Biochemist: The target is a RatA family toxin from an alphaproteobacterial type II toxin-antitoxin system: MITRHSERLRVRHAPSDVFELVSDVERYPEFIPYLTTLRILAQETRGESRVFVAEAVARYRIARERFVTRVVADPTALRVSVNLVEGPFHVLRNVWQMSEREDGSTAIDFELEFQFNNMVLDMLVRANKQRAVQMMIGLFVSEADRRYPVVGNAG

The starting design is a 65-residue minibinder: EDLAVDFRDFDPGSPRGFALFMDALHDVYRRYARRNGISEDPPRVMLRVFIVFPHFAPADAAERQ

Predicted structure:
Amino acid sequence: MITRHSERLRVRHAPSDVFELVSDVERYPEFIPYLTTLRILAQETRGESRVFVAEAVARYRIARERFVTRVVADPTALRVSVNLVEGPFHVLRNVWQMSEREDGSTAIDFELEFQFNNMVLDMLVRANKQRAVQMMIGLFVSEADRRYPVVGNAG
Amino acid sequence: EDLAVDFRDFDPGSPRGFALFMDALHDVYRRYARRNGISEDPPRVMLRVFIVFPHFAPADAAERQ
């Protein structure tokens, strides 16, 4: 069964800064727990977009997983799209669409689509997916706070 | 039954808060997987949850391989 999640979030940083953070995938191991390495296997420029193929390794306790993603970063659209090229999943879809709010902050329209072949995992993720997304976005927000000025209205 | 993880003092923006969340999910998964006869290794399964959230594209961007 394919699980779909979409969420609109506000981040008190400029859209170009948020886009830079999300598209700078090589630095993800610096602030994302359990992600031990990420290296670019190939990259190219396609129009104004950058296309990366990235190999990543994640560890949790004694477990280790390797996966390969293809990332398309479109600075004109302020969109980062990720596709799973190689890894332990069947269907996987993710989009980060940034846009500017009236106060100069960023709206992120986040879309996620995935499928697990494990019934308990699938049920557990469905029961906790909003919190899981919020925890992950929180890591990005904390890193943005460290890298960039805060903008927009409080609240 | 109730698979929602009970969190009290999680900080979503911190590595420690995230680690507590992942450990809580791991423990719930292990308990219910055993009850349901699922033998997949819990730490390996939890990595799938973790990997899903940061890096995935929509169909309109993904089709060029």
């Amino acid at each position: 069964m394919i699980t779909r999640h979409s969420e609109r979030l506000r981040v008190r940083h400029a859209p170009s800064d948020v886009f830079e953070l999300v598209s700078d995938v090589e630095r993800y191991p610096e602030f994302i727990p359990y992600l031990t390495t990420l290296r670019i296997l190939a990259q190219e420029t396609r129009g104004e977009s950058r296309v990366f193929v990235a190999e990543a390794v994640a560890r949790y306790r004694i477990a280790r997983e390797r996966f390969v993603t293809r990332v398309v970063a479109d600075p004109t659209a302020l969109r980062v799209s990720v596709n799973l090229v190689e890894g332990p999943f069947h269907v996987l879809r993710n989009v980060w669409q940034m846009s500017e709010r009236e106060d100069g902050s960023t709206a992120i329209d986040f879309e996620l689509e995935f499928q697990f072949n494990n019934m308990v995992l699938d049920m557990l993720v469905r029961a906790n997916k909003q919190r899981a997304v919020q925890m992950m976005i929180g890591l990005f927000v904390s890193e943005a706070d460290r890298r960039y000025p805060v903008v927009g209205n409080a609240g | 039954e109730d698979l929602a993880v009970d969190f009290r003092d999680f900080d979503p923006g911190s590595p420690r808060g995230f680690a507590l969340f992942m450990d809580a999910l791991h423990d719930v998964y292990r308990r219910y997987a055993r009850r349901n006869g699922i033998s997949e290794d819990p730490p390996r399964v939890m990595l799938r949850v973790f990997i899903v959230f940061p890096h995935f594209a929509p169909a309109d961007a993904a089709e060029r391989q």

How does it sit?

Structural biologist: Its second helix, residues 43 to 55, lies against the target's strands and hydrophobic side chains such as I32, F89 and M136. Its first helix spans target Y34, Y60 and the helical stretch around L124 to M135, which its N-terminal loop also follows. Every structure and effect on binding here comes from computation, not experiment.

Biochemist: What happens with L3E+F18Y+R48L?

Structural biologist: It is predicted to be damaging, and no reliable pose emerges. Originally, L3 rests on target M123 and L124, F18 on a largely nonpolar patch including P33 and M135, and R48 on P88 and F89. Added polarity could upset either of the first two sites, but no replacement can be singled out.

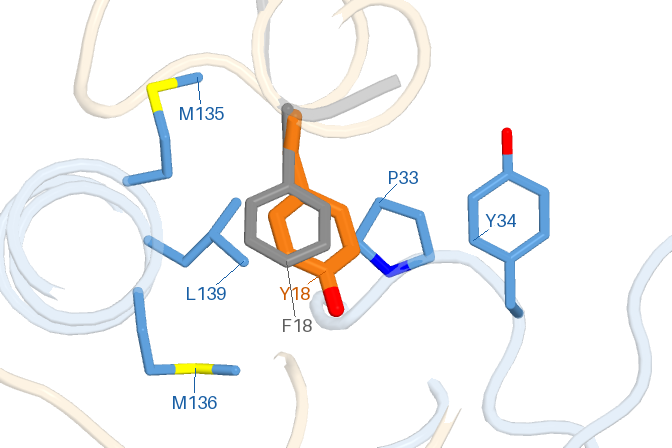
F18Y near target P33, Y34 and M135, with the old side chain gray, the new one orange and target residues blue. Only one of the repeated predictions is pictured each time, with dashes for its possible hydrogen bonds; the text follows the consensus of the predictions, so the two can differ.

Biochemist: And V49A, in the second helix?

Structural biologist: This is predicted to be tolerated, without gain. Valine packs against target L121 and V125, which the shorter alanine only grazes. The pose shifts and binder R48 forms a salt bridge with target E65, perhaps compensating.

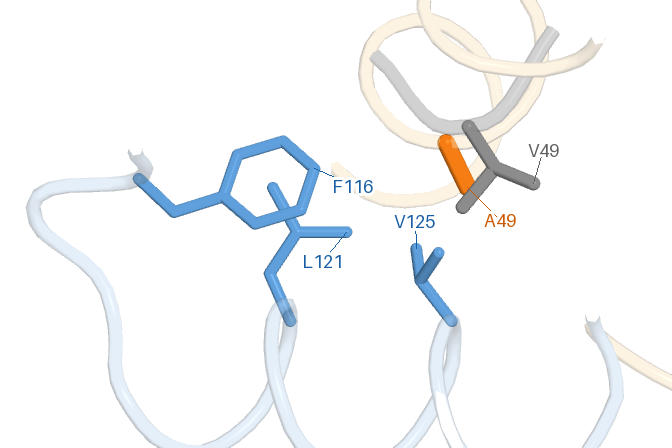
V49A beside target F116, L121 and V125.

Biochemist: What about R44E+A57G?

Structural biologist: Predicted binding hardly changes. Position 44 trades a salt bridge with target E65 for a nearby like charge, and position 57 loses its backbone hydrogen bonds to target V82 and N94. The pose shifts, but the contacts don't explain why these losses cost so little.

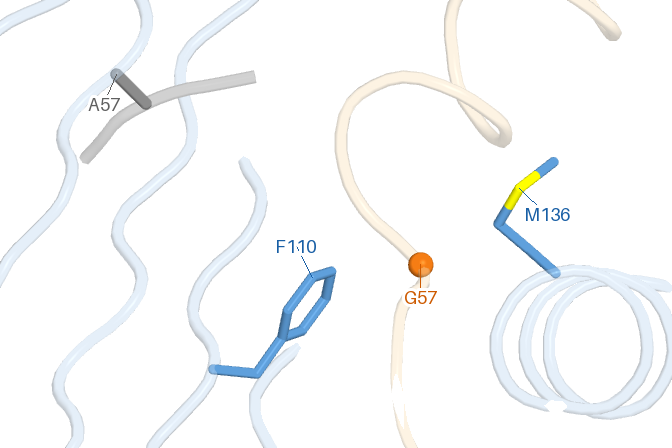
A57G near target F110 and M136, with the old binder overlaid on the new pose.

Biochemist: How does F56M fare?

Structural biologist: It is predicted to be neutral. Phenylalanine lies against target N94, whereas the flexible methionine reaches F110 and V133, apparently an even exchange.

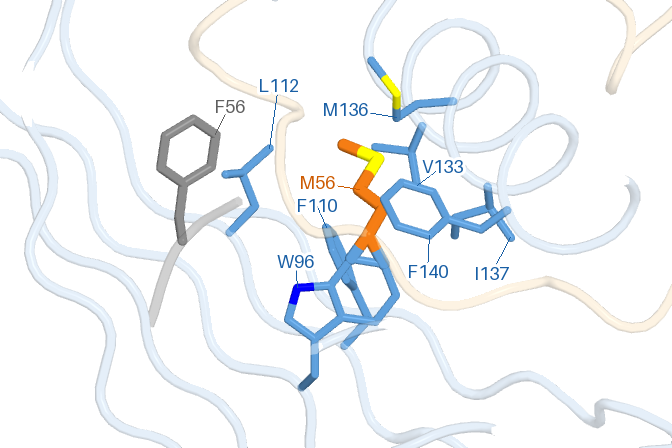
F56M among target F110, L112 and V133, with the old binder overlaid on the new pose.

Biochemist: And G13N, in the N-terminal loop?

Structural biologist: The variant is predicted to bind worse, with no dependable pose. The backbone of G13 hydrogen-bonds to target S142. That approach may leave no room for a side chain, or need a backbone shape that favors glycine.

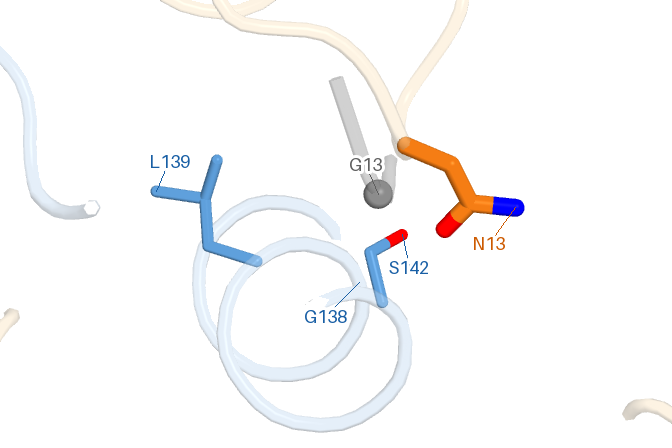
G13N beside target G138, L139 and S142.

Biochemist: What does L25I+A57Q do?

Structural biologist: The pair is predicted to be damaging, leaving the pose uncertain. In the parent, L25 packs on target L124 and N128, while A57 pairs with the backbone of V82 and N94. Isoleucine's branching near the backbone or glutamine's bulk could be responsible.

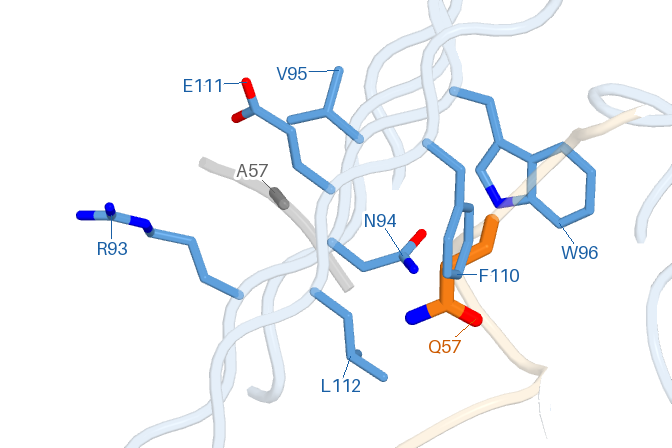
A57Q near target N94 and W96, with the variant overlaid on the parent's pose.

Biochemist: And L3F+Y29Q+A59Y?

Structural biologist: Worse binding is predicted, and the complex cannot be placed reliably. Glutamine removes a ring that packs on target N118, V120 and L121. Larger rings replace L3, which sits on target M123 and L124, and A59, which has no stable contact. Lost packing and crowding are both plausible.

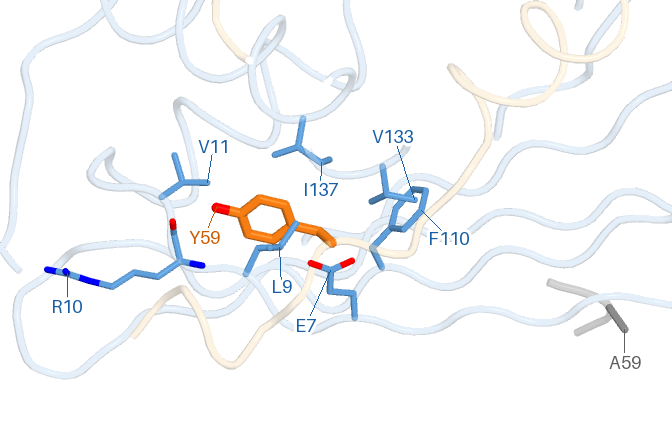
A59Y near target L9, F110 and I137, with the variant overlaid on the parent's pose.

Biochemist: What comes of Y29F+D60G?

Structural biologist: It is predicted to be advantageous and becomes the parent. Without its hydroxyl, residue 29 gives up the hydrogen bond to target N118 and settles on V120 and L124. The pose shifts, and binder R48 pairs with target E65. Position 60 has no lasting contact before or after, though losing a charge or gaining flexibility could matter, so the credit cannot be divided.

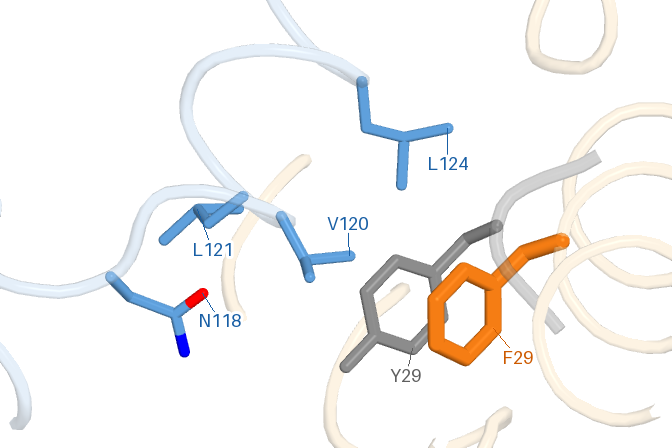
Y29F beside target N118, V120, L121 and L124.

Biochemist: On that parent, what about V5A+F7L+E63D?

Structural biologist: All three together are predicted to be tolerated. A5 keeps the backbone hydrogen bond to target N128 and adds one to R131, while L7 packs on R131 as phenylalanine does. D63 forms a salt bridge with target R10, which glutamate only brushes, yet no net benefit follows.

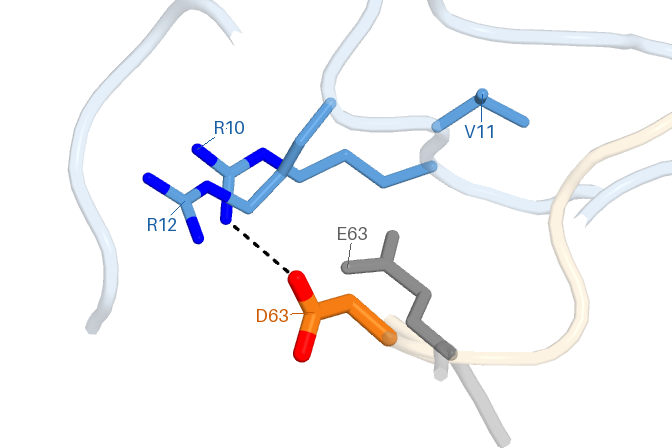
E63D near target R10, V11 and R12.

Biochemist: And R64K?

Structural biologist: Little difference is predicted. Arginine touches target V141 and pairs with D145, while lysine holds neither. Binder F50 and P58 gain packing, which may offset the loss.

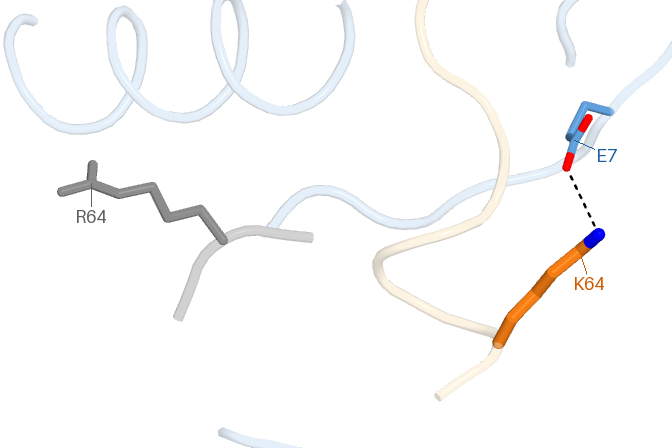
R64K with target E7, the old binder overlaid on the new pose.

Biochemist: What about E63Q+R64H?

Structural biologist: That too is predicted to be tolerated. The light touch on target R10 and the salt bridge to D145 disappear, and neither new residue finds a steady partner. These tail charges seem dispensable.

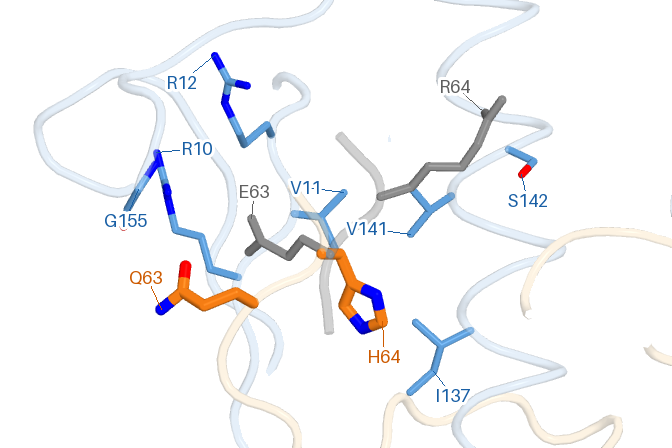
E63Q+R64H near target R10, R12 and V141.

Biochemist: How does P54L fare, in the second helix?

Structural biologist: It is predicted to bind better and is carried forward. Proline only skims target N94, F110 and M136, whereas leucine packs against I32, L35 and F67. Binder F50 also gains contact with target P33 and L35. Leucine probably fills a hydrophobic recess, and it restores a backbone NH that may steady the helix.

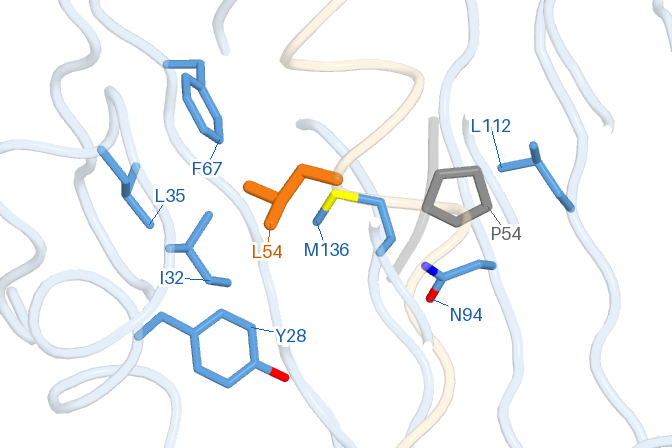
P54L among target I32, L35, F67 and M136.

Biochemist: And L3Q+L25W?

Structural biologist: This combination is predicted to be damaging. Q3 loses leucine's packing on target M123 and L124 and its backbone hydrogen bond to N128. W25 still packs on N128 and adds a hydrogen bond, but binder V5, F7 and F10 lose contacts with target N128 or R131. The loop seems to loosen, through either a lost anchor or tryptophan's bulk.

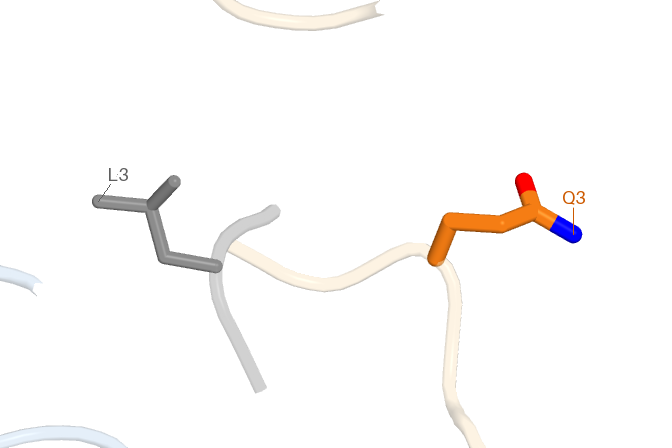
L3Q, with the old binder overlaid on the new pose and no target residue near enough to draw.

Biochemist: Does F56M behave differently in the current parent?

Structural biologist: Again it is predicted to be neutral. Phenylalanine now packs on target L112, V125, K129, A132 and V133, and methionine retains L112, K129 and V133. A large nonpolar side chain seems sufficient, aromatic or not.

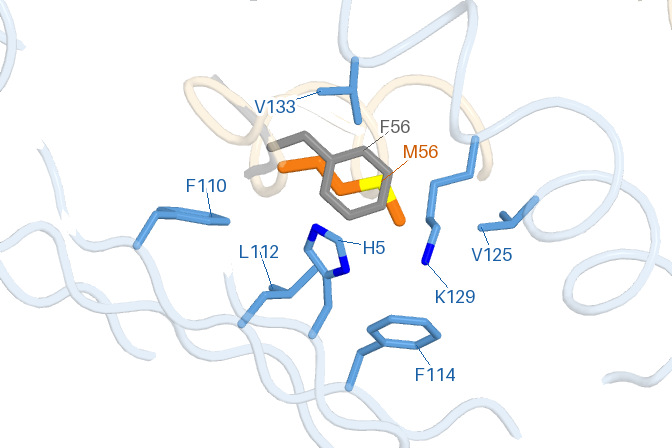
F56M among target L112, V125, K129 and V133.

Biochemist: What about H26I+P43I+G60Y?

Structural biologist: Predicted binding stays about level. I26 keeps histidine's packing on target Y60 but loses R61, as does binder D23. I43 packs on target Y60 and A63, which proline only grazes, and the binder's new tyrosine, like the glycine, makes just glancing contact. Added packing may balance the lost polar bonds.

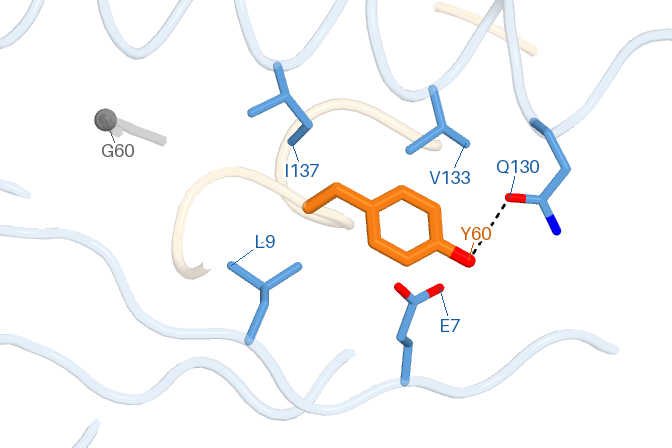
G60Y near target E7, L9 and I137, with the old binder overlaid on the new pose.

Biochemist: And F7D?

Structural biologist: The replacement is predicted to be advantageous, so it joins the parent. Phenylalanine engages target R131 through a backbone hydrogen bond; aspartate forms a salt bridge with it, and neighboring D6 picks up a backbone bond. Since leucine here, in a combined variant, brings no gain, complementary charge is the likely benefit.

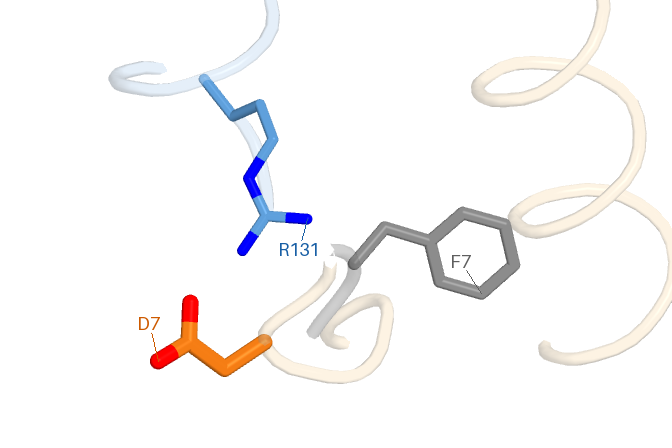
F7D beside target R131.

Biochemist: What does E1D+F29Y+V49A give?

Structural biologist: It is predicted to bind better, and all three are kept. Residue 1 moves from brushing target M123 to brushing A127. The restored Y29 packs on target V120 and L124 like phenylalanine, without regaining its bond to N118. A49 loosens valine's contact with target L121 and L124, while binder Y32 gains V120 and binder M22 gains a backbone hydrogen bond to target Y60. The helices may settle more comfortably, but no single cause is evident.

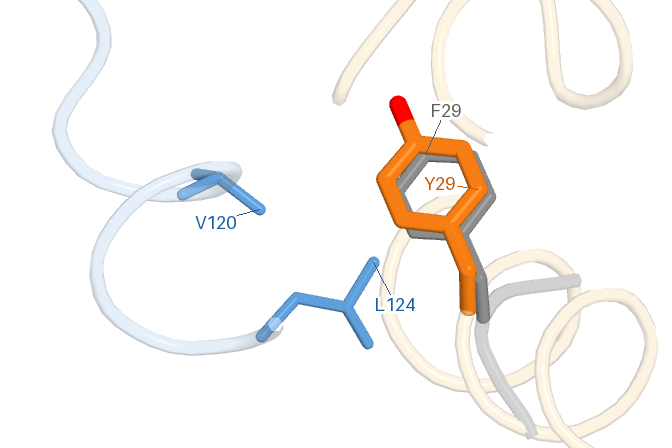
F29Y beside target V120 and L124.

Biochemist: Which design is best overall?

Structural biologist: That last variant, which carries E1D+F7D+V49A+P54L+D60G relative to the start. It is predicted to bind far better than the starting design, with a confidently modelled interface.

Its sequence is: DDLAVDDRDFDPGSPRGFALFMDALHDVYRRYARRNGISEDPPRVMLRAFIVFLHFAPAGAAERQ

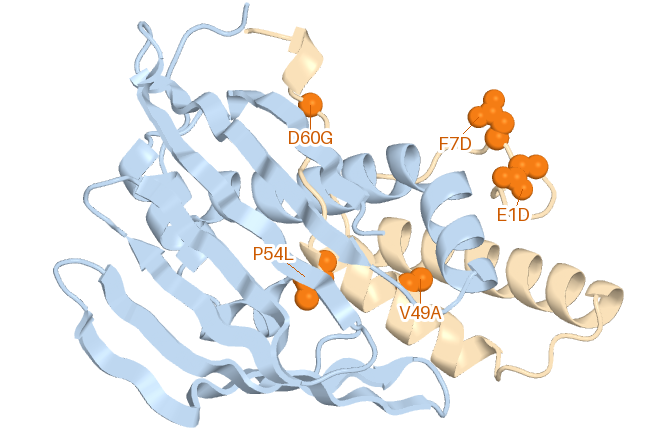
The final complex, with the target pale blue, the binder pale orange and side chains that differ from the start as orange spheres.

Biochemist: So what does this target want from a binder?

Structural biologist: The predictions favor a hydrophobic core along the second helix. Binder L47, F50, I51, V52 and F53 cover the target's nonpolar surface, and leucine rather than proline at 54 reaches target I32 and F67. Position 56 takes phenylalanine or methionine, and 49 can be small. On the first helix, F18 and F21 flank target M135, L25 meets L124, and either tyrosine or phenylalanine at 29 covers V120 and L124.

Among polar contacts, the clearest predicted gain is aspartate at 7 facing target R131. Binder R44 and R48 also pair with target E65, and D23 with R61, although the bridges from 44 and 23 can be lost in combined variants at little cost, as can the tail's charges.

The predictions favor keeping glycine at 13 beside target S142, where asparagine is damaging. They also argue for leaving leucine at 3 and 25, more tentatively: every variant replacing either is predicted to bind worse, but each carries other replacements too.